Designing a minibinder against a Streptomyces DUF3558 domain-containing protein

Target sequence: MEYDLPKALCGVPVGRSTIEPLFPPGKELTDVGGELADGQDRSSCSYLVDGNGALSFSDQRYQEKLTVRDVLMKTVPDSQAKEITVVSSGRIAVYRGHVVGVADCSGLPSDVDGEEAQSYAITVGIGKPKTWQEAQTKLTQFMKKFLPAAAKAEGC

Starting binder sequence: KRFNAVLFFKRRKPYFVGLKEKDLKILISVVREELKKTPNPKNLTEEEFRELIKKIREKILEKIKDKETAEKVADLLKEMEEKFIQN

The two are predicted to dock like this:
């Protein structure tokens, strides 16, 4: 790759070796950062490489104590929910170029009702894997390290 | 049951990661425009939410030049809508 990787992925400090496998070859990295809605949410971001979507991230604090399967049931489009693999004692699920992680969270308001959060969930998608199987391996290894780092940065 | 359309779009951003920059910008622009036109977008009825998604899908089909891409985005929005309403 002919571009510099971010030192903090979507505001979460993680090592280069953790994020590098998810990023494609190319010349120019752009952080769109843009909100699909009215938000100034700095923890929600998208990266482009040479104008192509490379990686996108979103998170949510939930008032319920959720498993990763609970989060999948709430959020994953049916067309994307194929060949789901659940790992890390039910805290990480990988499927078709996406990974979801769920950590315990307390002491913060939930995103919907403002009641105290019980869970913190992260979704990451990558744009153009060579194969979905290779993507699943890389995303699993990534989320095992990224989930605890992101939960810590969130204040969970 | 009430629906927060702002959170709906915020949480589904990763499923649009495969879009080229021009198409992603169109999607963002359409979503922002329709949310601004919508009273109380964080507290919609099911009918209001379905109407919002319908308007966004129609504009996506109109504005994204690559027809295959436009249809994939519109179909994905429809799947997400149904999932959100049912759960």
């Amino acid at each position: 790759m002919e571009y510099d990787l971010p030192k903090a992925l979507c505001g979460v400090p993680v090592g280069r070796s953790t994020i590098e496998p998810l990023f494609p070859p190319g010349k120019e990295l752009t952080d769109v950062g843009g909100e699909l809605a009215d938000g100034q949410d700095r923890s929600s971001c998208s990266y482009l490489v040479d104008g192509n979507g490379a990686l996108s991230f979103s998170d949510q604090r939930y008032q319920e104590k959720l498993t990763v399967r609970d989060v999948l049931m709430k959020t994953v489009p049916d067309s994307q929910a194929k060949e789901i693999t659940v790992v890390s004692s039910g805290r990480i699920a990988v499927y078709r170029g996406h990974v979801v992680g769920v950590a315990d969270c307390s002491g913060l308001p939930s995103d919907v009702d403002g009641e105290e959060a019980q869970s913190y969930a992260i979704t990451v998608g990558i744009g153009k894997p060579k194969t979905w199987q290779e993507a699943q391996t890389k995303l699993t290894q990534f989320m095992k390290k990224f989930l605890p780092a992101a939960a810590k940065a969130e204040g969970c | 049951k009430r629906f927060n359309a702002v959170l709906f779009f915020k949480r589904r951003k990763p499923y649009f990661v495969g879009l080229k920059e021009k198409d992603l910008k169109i999607l963002i622009s359409v979503v922002r425009e329709e949310l601004k036109k919508t009273p109380n977008p964080k507290n919609l009825t099911e009918e209001e939410f379905r109407e919002l998604i319908k308007k966004i899908r129609e504009k996506i089909l109109e504005k994204i030049k690559d027809k295959e891409t436009a249809e994939k985005v519109a179909d994905l929005l429809k799947e997400m809508e149904e999932k959100f309403i049912q759960n």

The site spanned a face of target strands, including Leu55 to Gln60, flanked by a loop around Leu36 and a stretch from Met73 to Asp78. Every structure here was predicted, and the outcomes were computed from those structures rather than measured. Substitutions always refer to the binder, and each round was compared with the baseline, the best design up to then.

1. Val6 to Tyr, Val17 to Thr, Leu19 to Asp and Glu21 to His came together. Val6 had touched target Ala37, Val17 had nestled against target Leu55 and Ile126, and Leu19 and Glu21 had made backbone hydrogen bonds to target Gly53 and Gly51. The set is worth noting because it greatly impaired predicted binding. No reliable pose emerged, so the cause could not be located.

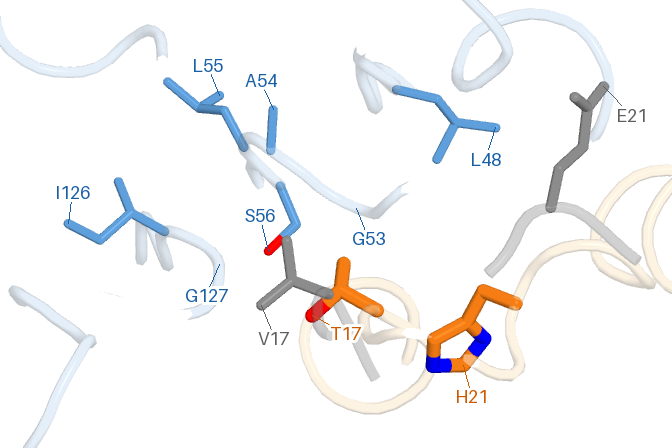
Val17 to Thr and Glu21 to His near target Leu48, Leu55 and Ile126, with old side chains gray, new ones orange and target residues blue. Each close-up shows one of several predicted models, with close polar atoms joined by dashes; some don't hold up in repeat predictions, and the text doesn't count them.

2. Arg12 to Tyr replaced a residue that hydrogen-bonded to the backbone of target Lys74. In silico, it raised affinity greatly, and Tyr12 entered the baseline. The tyrosine bonded to the backbone of target Thr75 and lay against Thr75 and Pro77. An uncharged side chain with some packing surface probably suited this spot better than a positive charge beside the target's lysine.

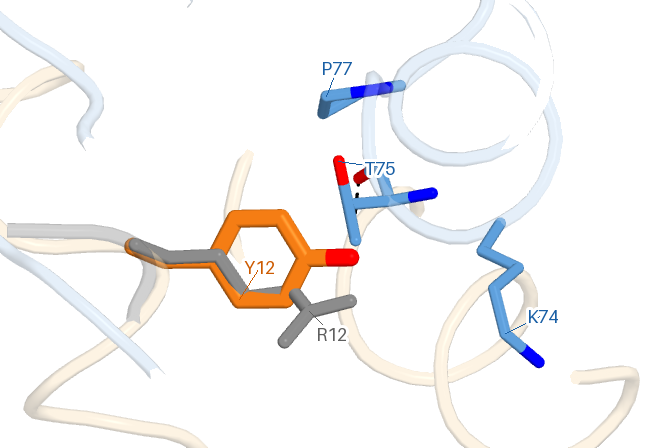
Arg12 to Tyr beside target Lys74, Thr75 and Pro77.

3. Arg11 to Ile, Leu19 to Asn, Arg32 to His and Lys83 to Trp followed. Arg11 had bonded to target Gln60, Leu19 had grazed target Gly53, Arg32 had touched target Glu35, and Lys83 had paired with target Asp78. With these, predicted binding came out far weaker than the baseline's. Trp83 kept the hydrogen bonds to the target backbone but could form no salt bridge, and Ile11 lost the Gln60 bond. Either loss may have contributed.

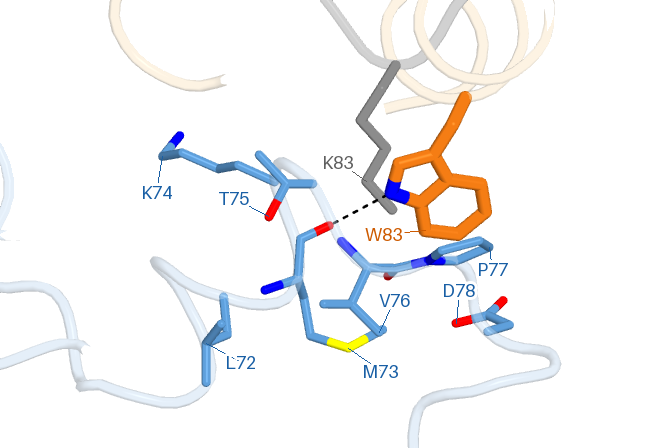
Lys83 to Trp beside target Met73, Val76 and Asp78.

4. Lys13 to Phe altered a residue that touched target Gly34, Leu36 and Ser44 and bonded to the Cys45 backbone. Our model suggested essentially unchanged recognition, and the baseline stood. The ring rested on target Ser44 alone, so the lysine's charge and hydrogen bond appeared dispensable.

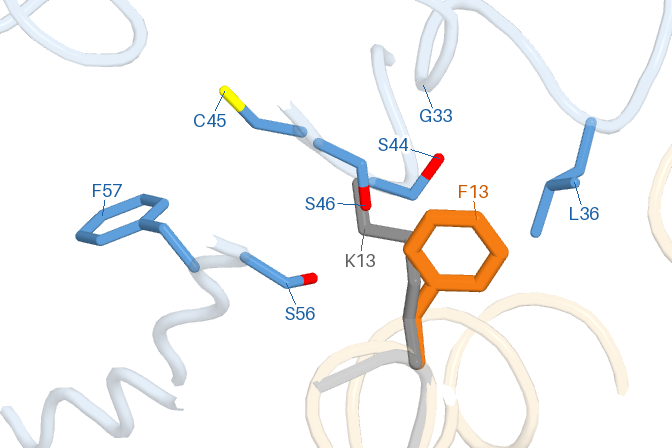
Lys13 to Phe near target Leu36, Ser44 and Cys45.

5. Tyr15 to Asp was combined with Lys20 to Glu, Leu76 to Gln and Glu79 to Tyr. Tyr15 had packed among target Pro77, Tyr95, His98 and Thr123. Lys20 had brushed target Asn52, while Leu76 and Glu79 had both touched target Pro77. This group merits attention because it sharply impaired predicted binding. Asp15 made only a hydrogen bond to target His98, and Gln76 lost contact. Trading a well-packed ring for a small charged group was a plausible cause.

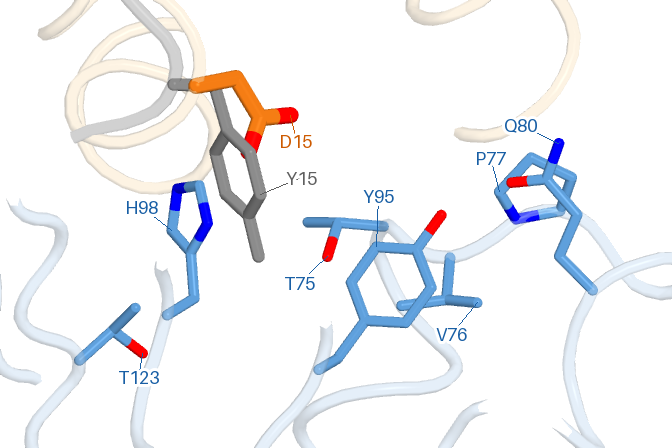
Tyr15 to Asp near target Pro77, Tyr95, His98 and Thr123.

6. Glu79 to Phe changed a residue that touched target Pro77 and hydrogen-bonded to target Asp78 and Ser79. In silico, affinity stayed about level, and the substitution was not kept. Phe79 retained only the Pro77 contact, suggesting that those hydrogen bonds added little.

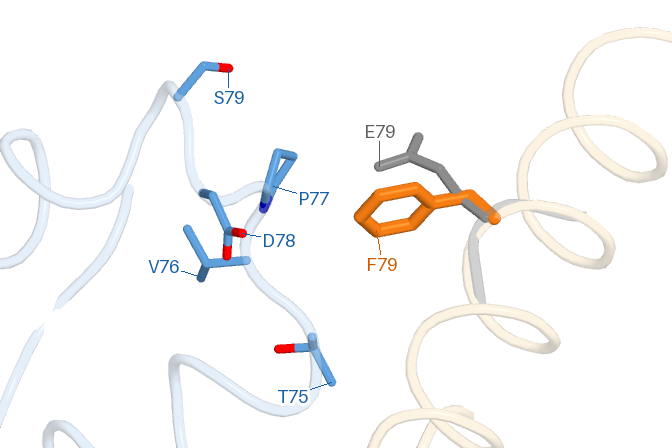
Glu79 to Phe beside target Pro77, Asp78 and Ser79.

7. Arg11 to Gln, Lys13 to Phe, Leu61 to Lys and Met80 to Gln came next. Arg11 had contacted target Gln60 and Thr75, Lys13 the area around target Ser44, and Met80 target Pro77, while Leu61 had no steady partner. With these, predicted binding came out stronger, and all four joined the baseline. Gln11 bonded to target Tyr62 and touched Lys74, Phe13 spread across target Ser44 to Ser46, and Lys61 and Gln80 made no lasting contact. Removing another positive charge near target Lys74 may have helped, though no single substitution could take the credit.

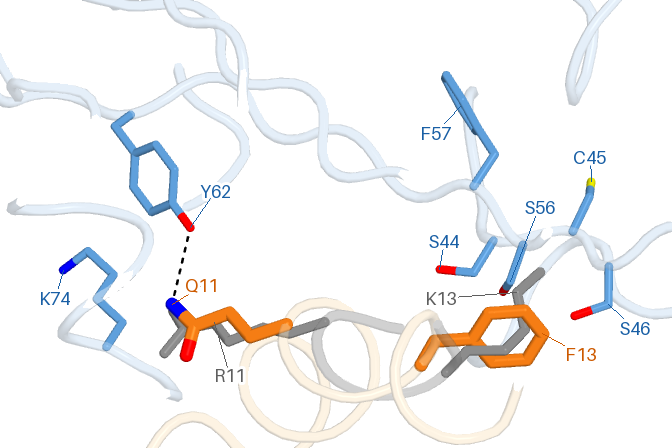
Lys13 to Phe and Arg11 to Gln with target Ser44 to Ser46, Tyr62 and Lys74.

8. Phe9 to Leu, Val17 to Thr, Lys25 to Thr and Lys42 to Phe were tried together. Val17 had packed on target Leu55, Ser56 and Gly125 to Gly127, and Lys25 on target Val32, while the other two only skimmed the target. Our model suggested hindered recognition. Thr17 kept its neighbours and added a bond to target Ser56, while Thr25 drew back from Val32. A hydroxyl may have fitted poorly in the largely nonpolar patch around position 17.

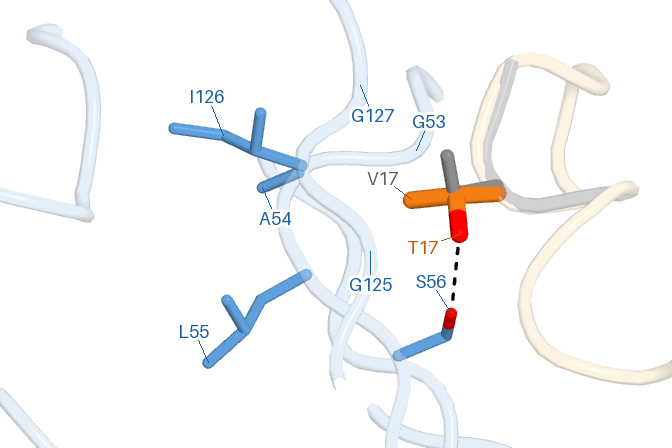
Val17 to Thr among target Leu55, Ser56 and Gly125 to Gly127.

9. Phe13 to Tyr, Pro14 to Asn, Tyr15 to Leu and Val17 to Ser reworked one segment. Its old residues had lain, respectively, on target Ser44 to Ser46, Ser58 and Thr123, Tyr95 and His98, and Leu55 and Ile126. The set is instructive because it severely impaired predicted binding. Tyr13 and Asn14 gained hydrogen bonds, but Leu15 and Ser17 hardly reached the target. The new polar contacts apparently could not repay the lost packing.

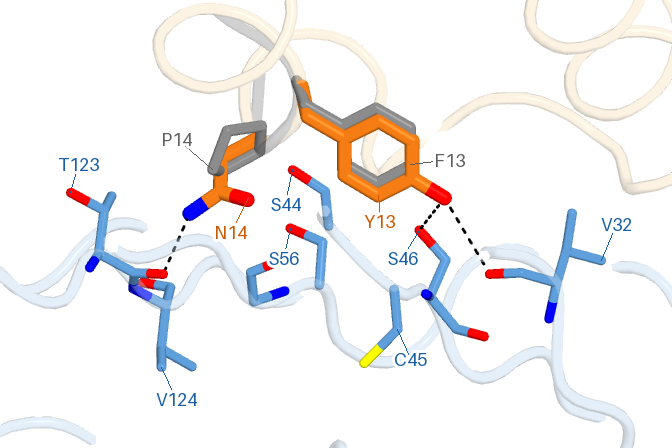
Pro14 to Asn and Phe13 to Tyr near target Ser46, Ser56 and Thr123.

10. Tyr15 to His came with Glu21 to Gln, Arg32 to Ala and Lys42 to Glu. Tyr15 had bonded to target Thr75, Glu21 to target Thr30, and Arg32 to the backbone of target Gly33 and Glu35, whereas Lys42 was peripheral. In silico, affinity fell steeply. Without a dependable pose, the contacts offered no explanation.

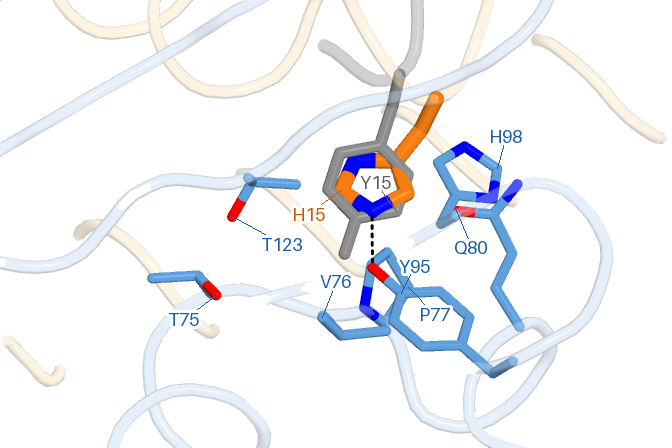
Tyr15 to His near target Thr75, Tyr95 and His98.

11. Leu7 to Asn and Glu68 to Lys accompanied two reversions, Tyr12 to Arg and Phe13 to Lys. Leu7 had touched target Val112, Tyr12 target Thr75, and Phe13 target Ser44 to Ser46, while Glu68 had no steady contact. With these, predicted binding came out weaker. Asn7 bonded to target Gln60, Lys13 to Ser44, and Arg12 again to the Lys74 backbone. Given round 2, the returning arginine was the likeliest cause.

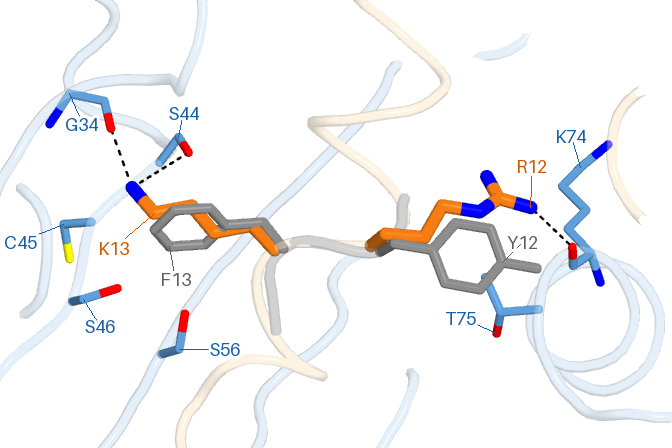
Phe13 to Lys and Tyr12 to Arg near target Ser44, Lys74 and Thr75.

12. Lys10 to Glu, Gln11 to Asn, Tyr12 to Trp and Lys83 to Gln were combined. Lys10 and Lys83 had formed salt bridges with target Asp111 and Asp78, Gln11 had bonded to target Tyr62, and Tyr12 had touched target Thr75. Our model suggested much poorer recognition and gave no trustworthy pose. Glu10 might have been repelled by target Asp111, but that remained conjecture.

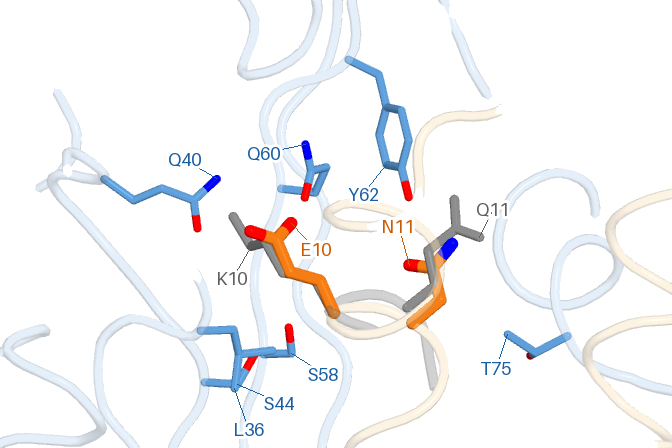
Lys10 to Glu and Gln11 to Asn, laid onto the earlier design's pose, near target Ser58, Gln60 and Tyr62.

13. Gln11 to Leu, Glu21 to Asp, Arg32 to Gln and Lys36 to Ser followed. The first three had hydrogen-bonded to target Tyr62, Thr30, and Gly33 and Glu35, respectively, and Lys36 had grazed target Asp38. The group deserves a look because it impaired predicted binding. The bonds to Tyr62, Thr30 and Gly33 disappeared, and Asp21 no longer packed on target Leu48. Shorter side chains at 21 and 32 probably lacked the reach.

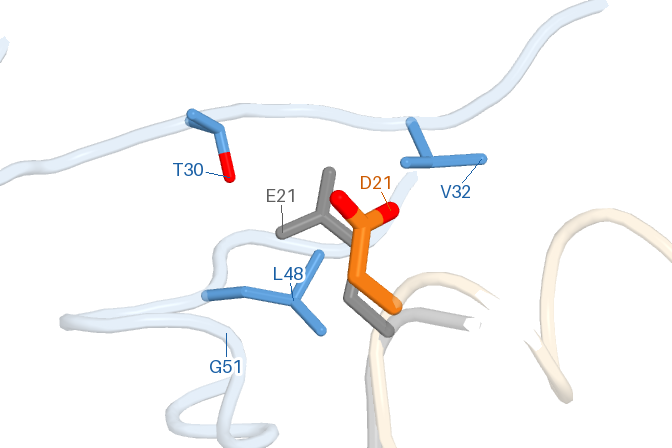
Glu21 to Asp near target Thr30, Leu48 and Gly51.

14. Tyr15 to Leu was made alone, replacing the residue that bonded to target Thr75 and packed on Thr75, Tyr95 and His98. In silico, it lowered affinity greatly. Leu15 touched only Thr75. Hydrophobicity was evidently not enough, and the pocket seemed to need tyrosine's long ring, its hydroxyl, or both.

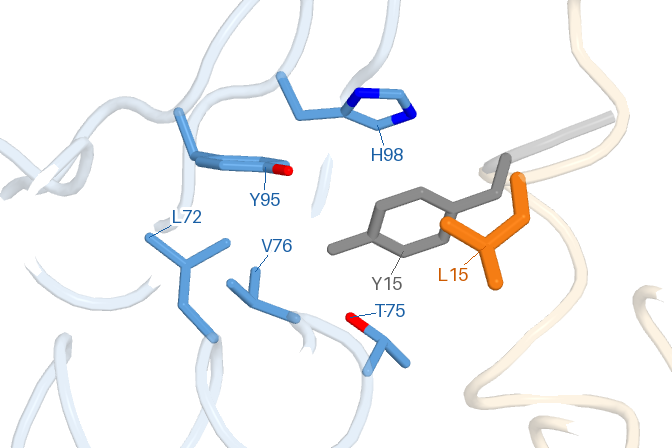
Tyr15 to Leu among target Thr75, Tyr95 and His98.

15. Asn4 to Gln, Gln11 to Val, Lys25 to Ala and Arg32 to Met came together. Asn4 had brushed target Val112, Gln11 had bonded to target Tyr62, Lys25 had touched target Val32, and Arg32 had bonded to the target's Gly33 and Glu35 backbone. With these, predicted binding came out weaker. Gln4 gained a bond to the Val112 backbone, but Ala25 lost contact, and Val11 and Met32 could only pack. The missing hydrogen bonds may have outweighed the gain.

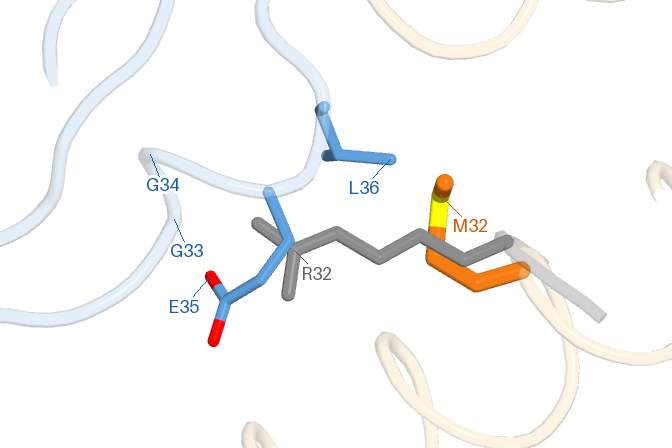
Arg32 to Met beside target Gly33 to Leu36.

16. Lys10 to Met, Tyr12 to Met, Lys20 to Val and Asn87 to His were combined. Lys10 had paired with target Asp111, Tyr12 had touched target Thr75, and Lys20 and Asn87 had bonded to target Asn52 and Lys74. Our model suggested about the same recognition, so the baseline remained. Met10 packed on target Leu36, Arg42 and Ser44, while the other three made little or no contact. Either the new packing compensated, or the lost contacts mattered little and position 12 had benefited mainly from shedding arginine.

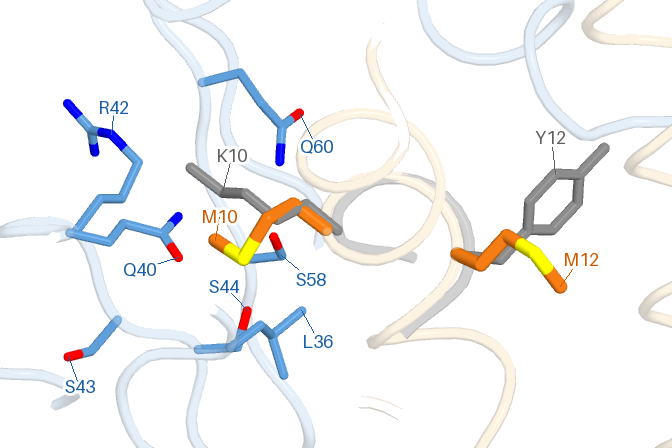
Lys10 to Met and Tyr12 to Met, with target Leu36, Arg42, Ser44 and Ser58.

The best design came from round 7 and carried Gln11, Tyr12, Phe13, Lys61 and Gln80. Its modelled interface was confident, and its predicted binding was far stronger than at the start.

Final sequence: KRFNAVLFFKQYFPYFVGLKEKDLKILISVVREELKKTPNPKNLTEEEFRELIKKIREKIKEKIKDKETAEKVADLLKEQEEKFIQN

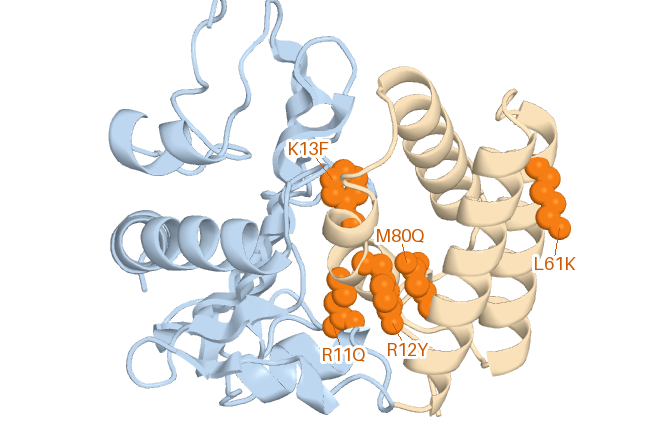
The final complex, with the target pale blue, the binder pale orange and side chains that differ from the start as orange spheres.

The predictions favored an interface built around binder positions 10 to 17. The clearest preferences were tyrosine at 15, against target Thr75, Tyr95 and His98, and an uncharged residue at 12, where tyrosine had the best support. Evidence from grouped substitutions also favored glutamine at 11 and nonpolar valine at 17, along with Glu21 reaching target Thr30, Arg32 bonding to the target's loop backbone, and Lys83 pairing with target Asp78. Positions 13 and 79 tolerated phenylalanine. The predictions argued against arginine at 12 and smaller residues at 15 and, less firmly, against polar residues at 17 or shorter side chains at 21 and 32.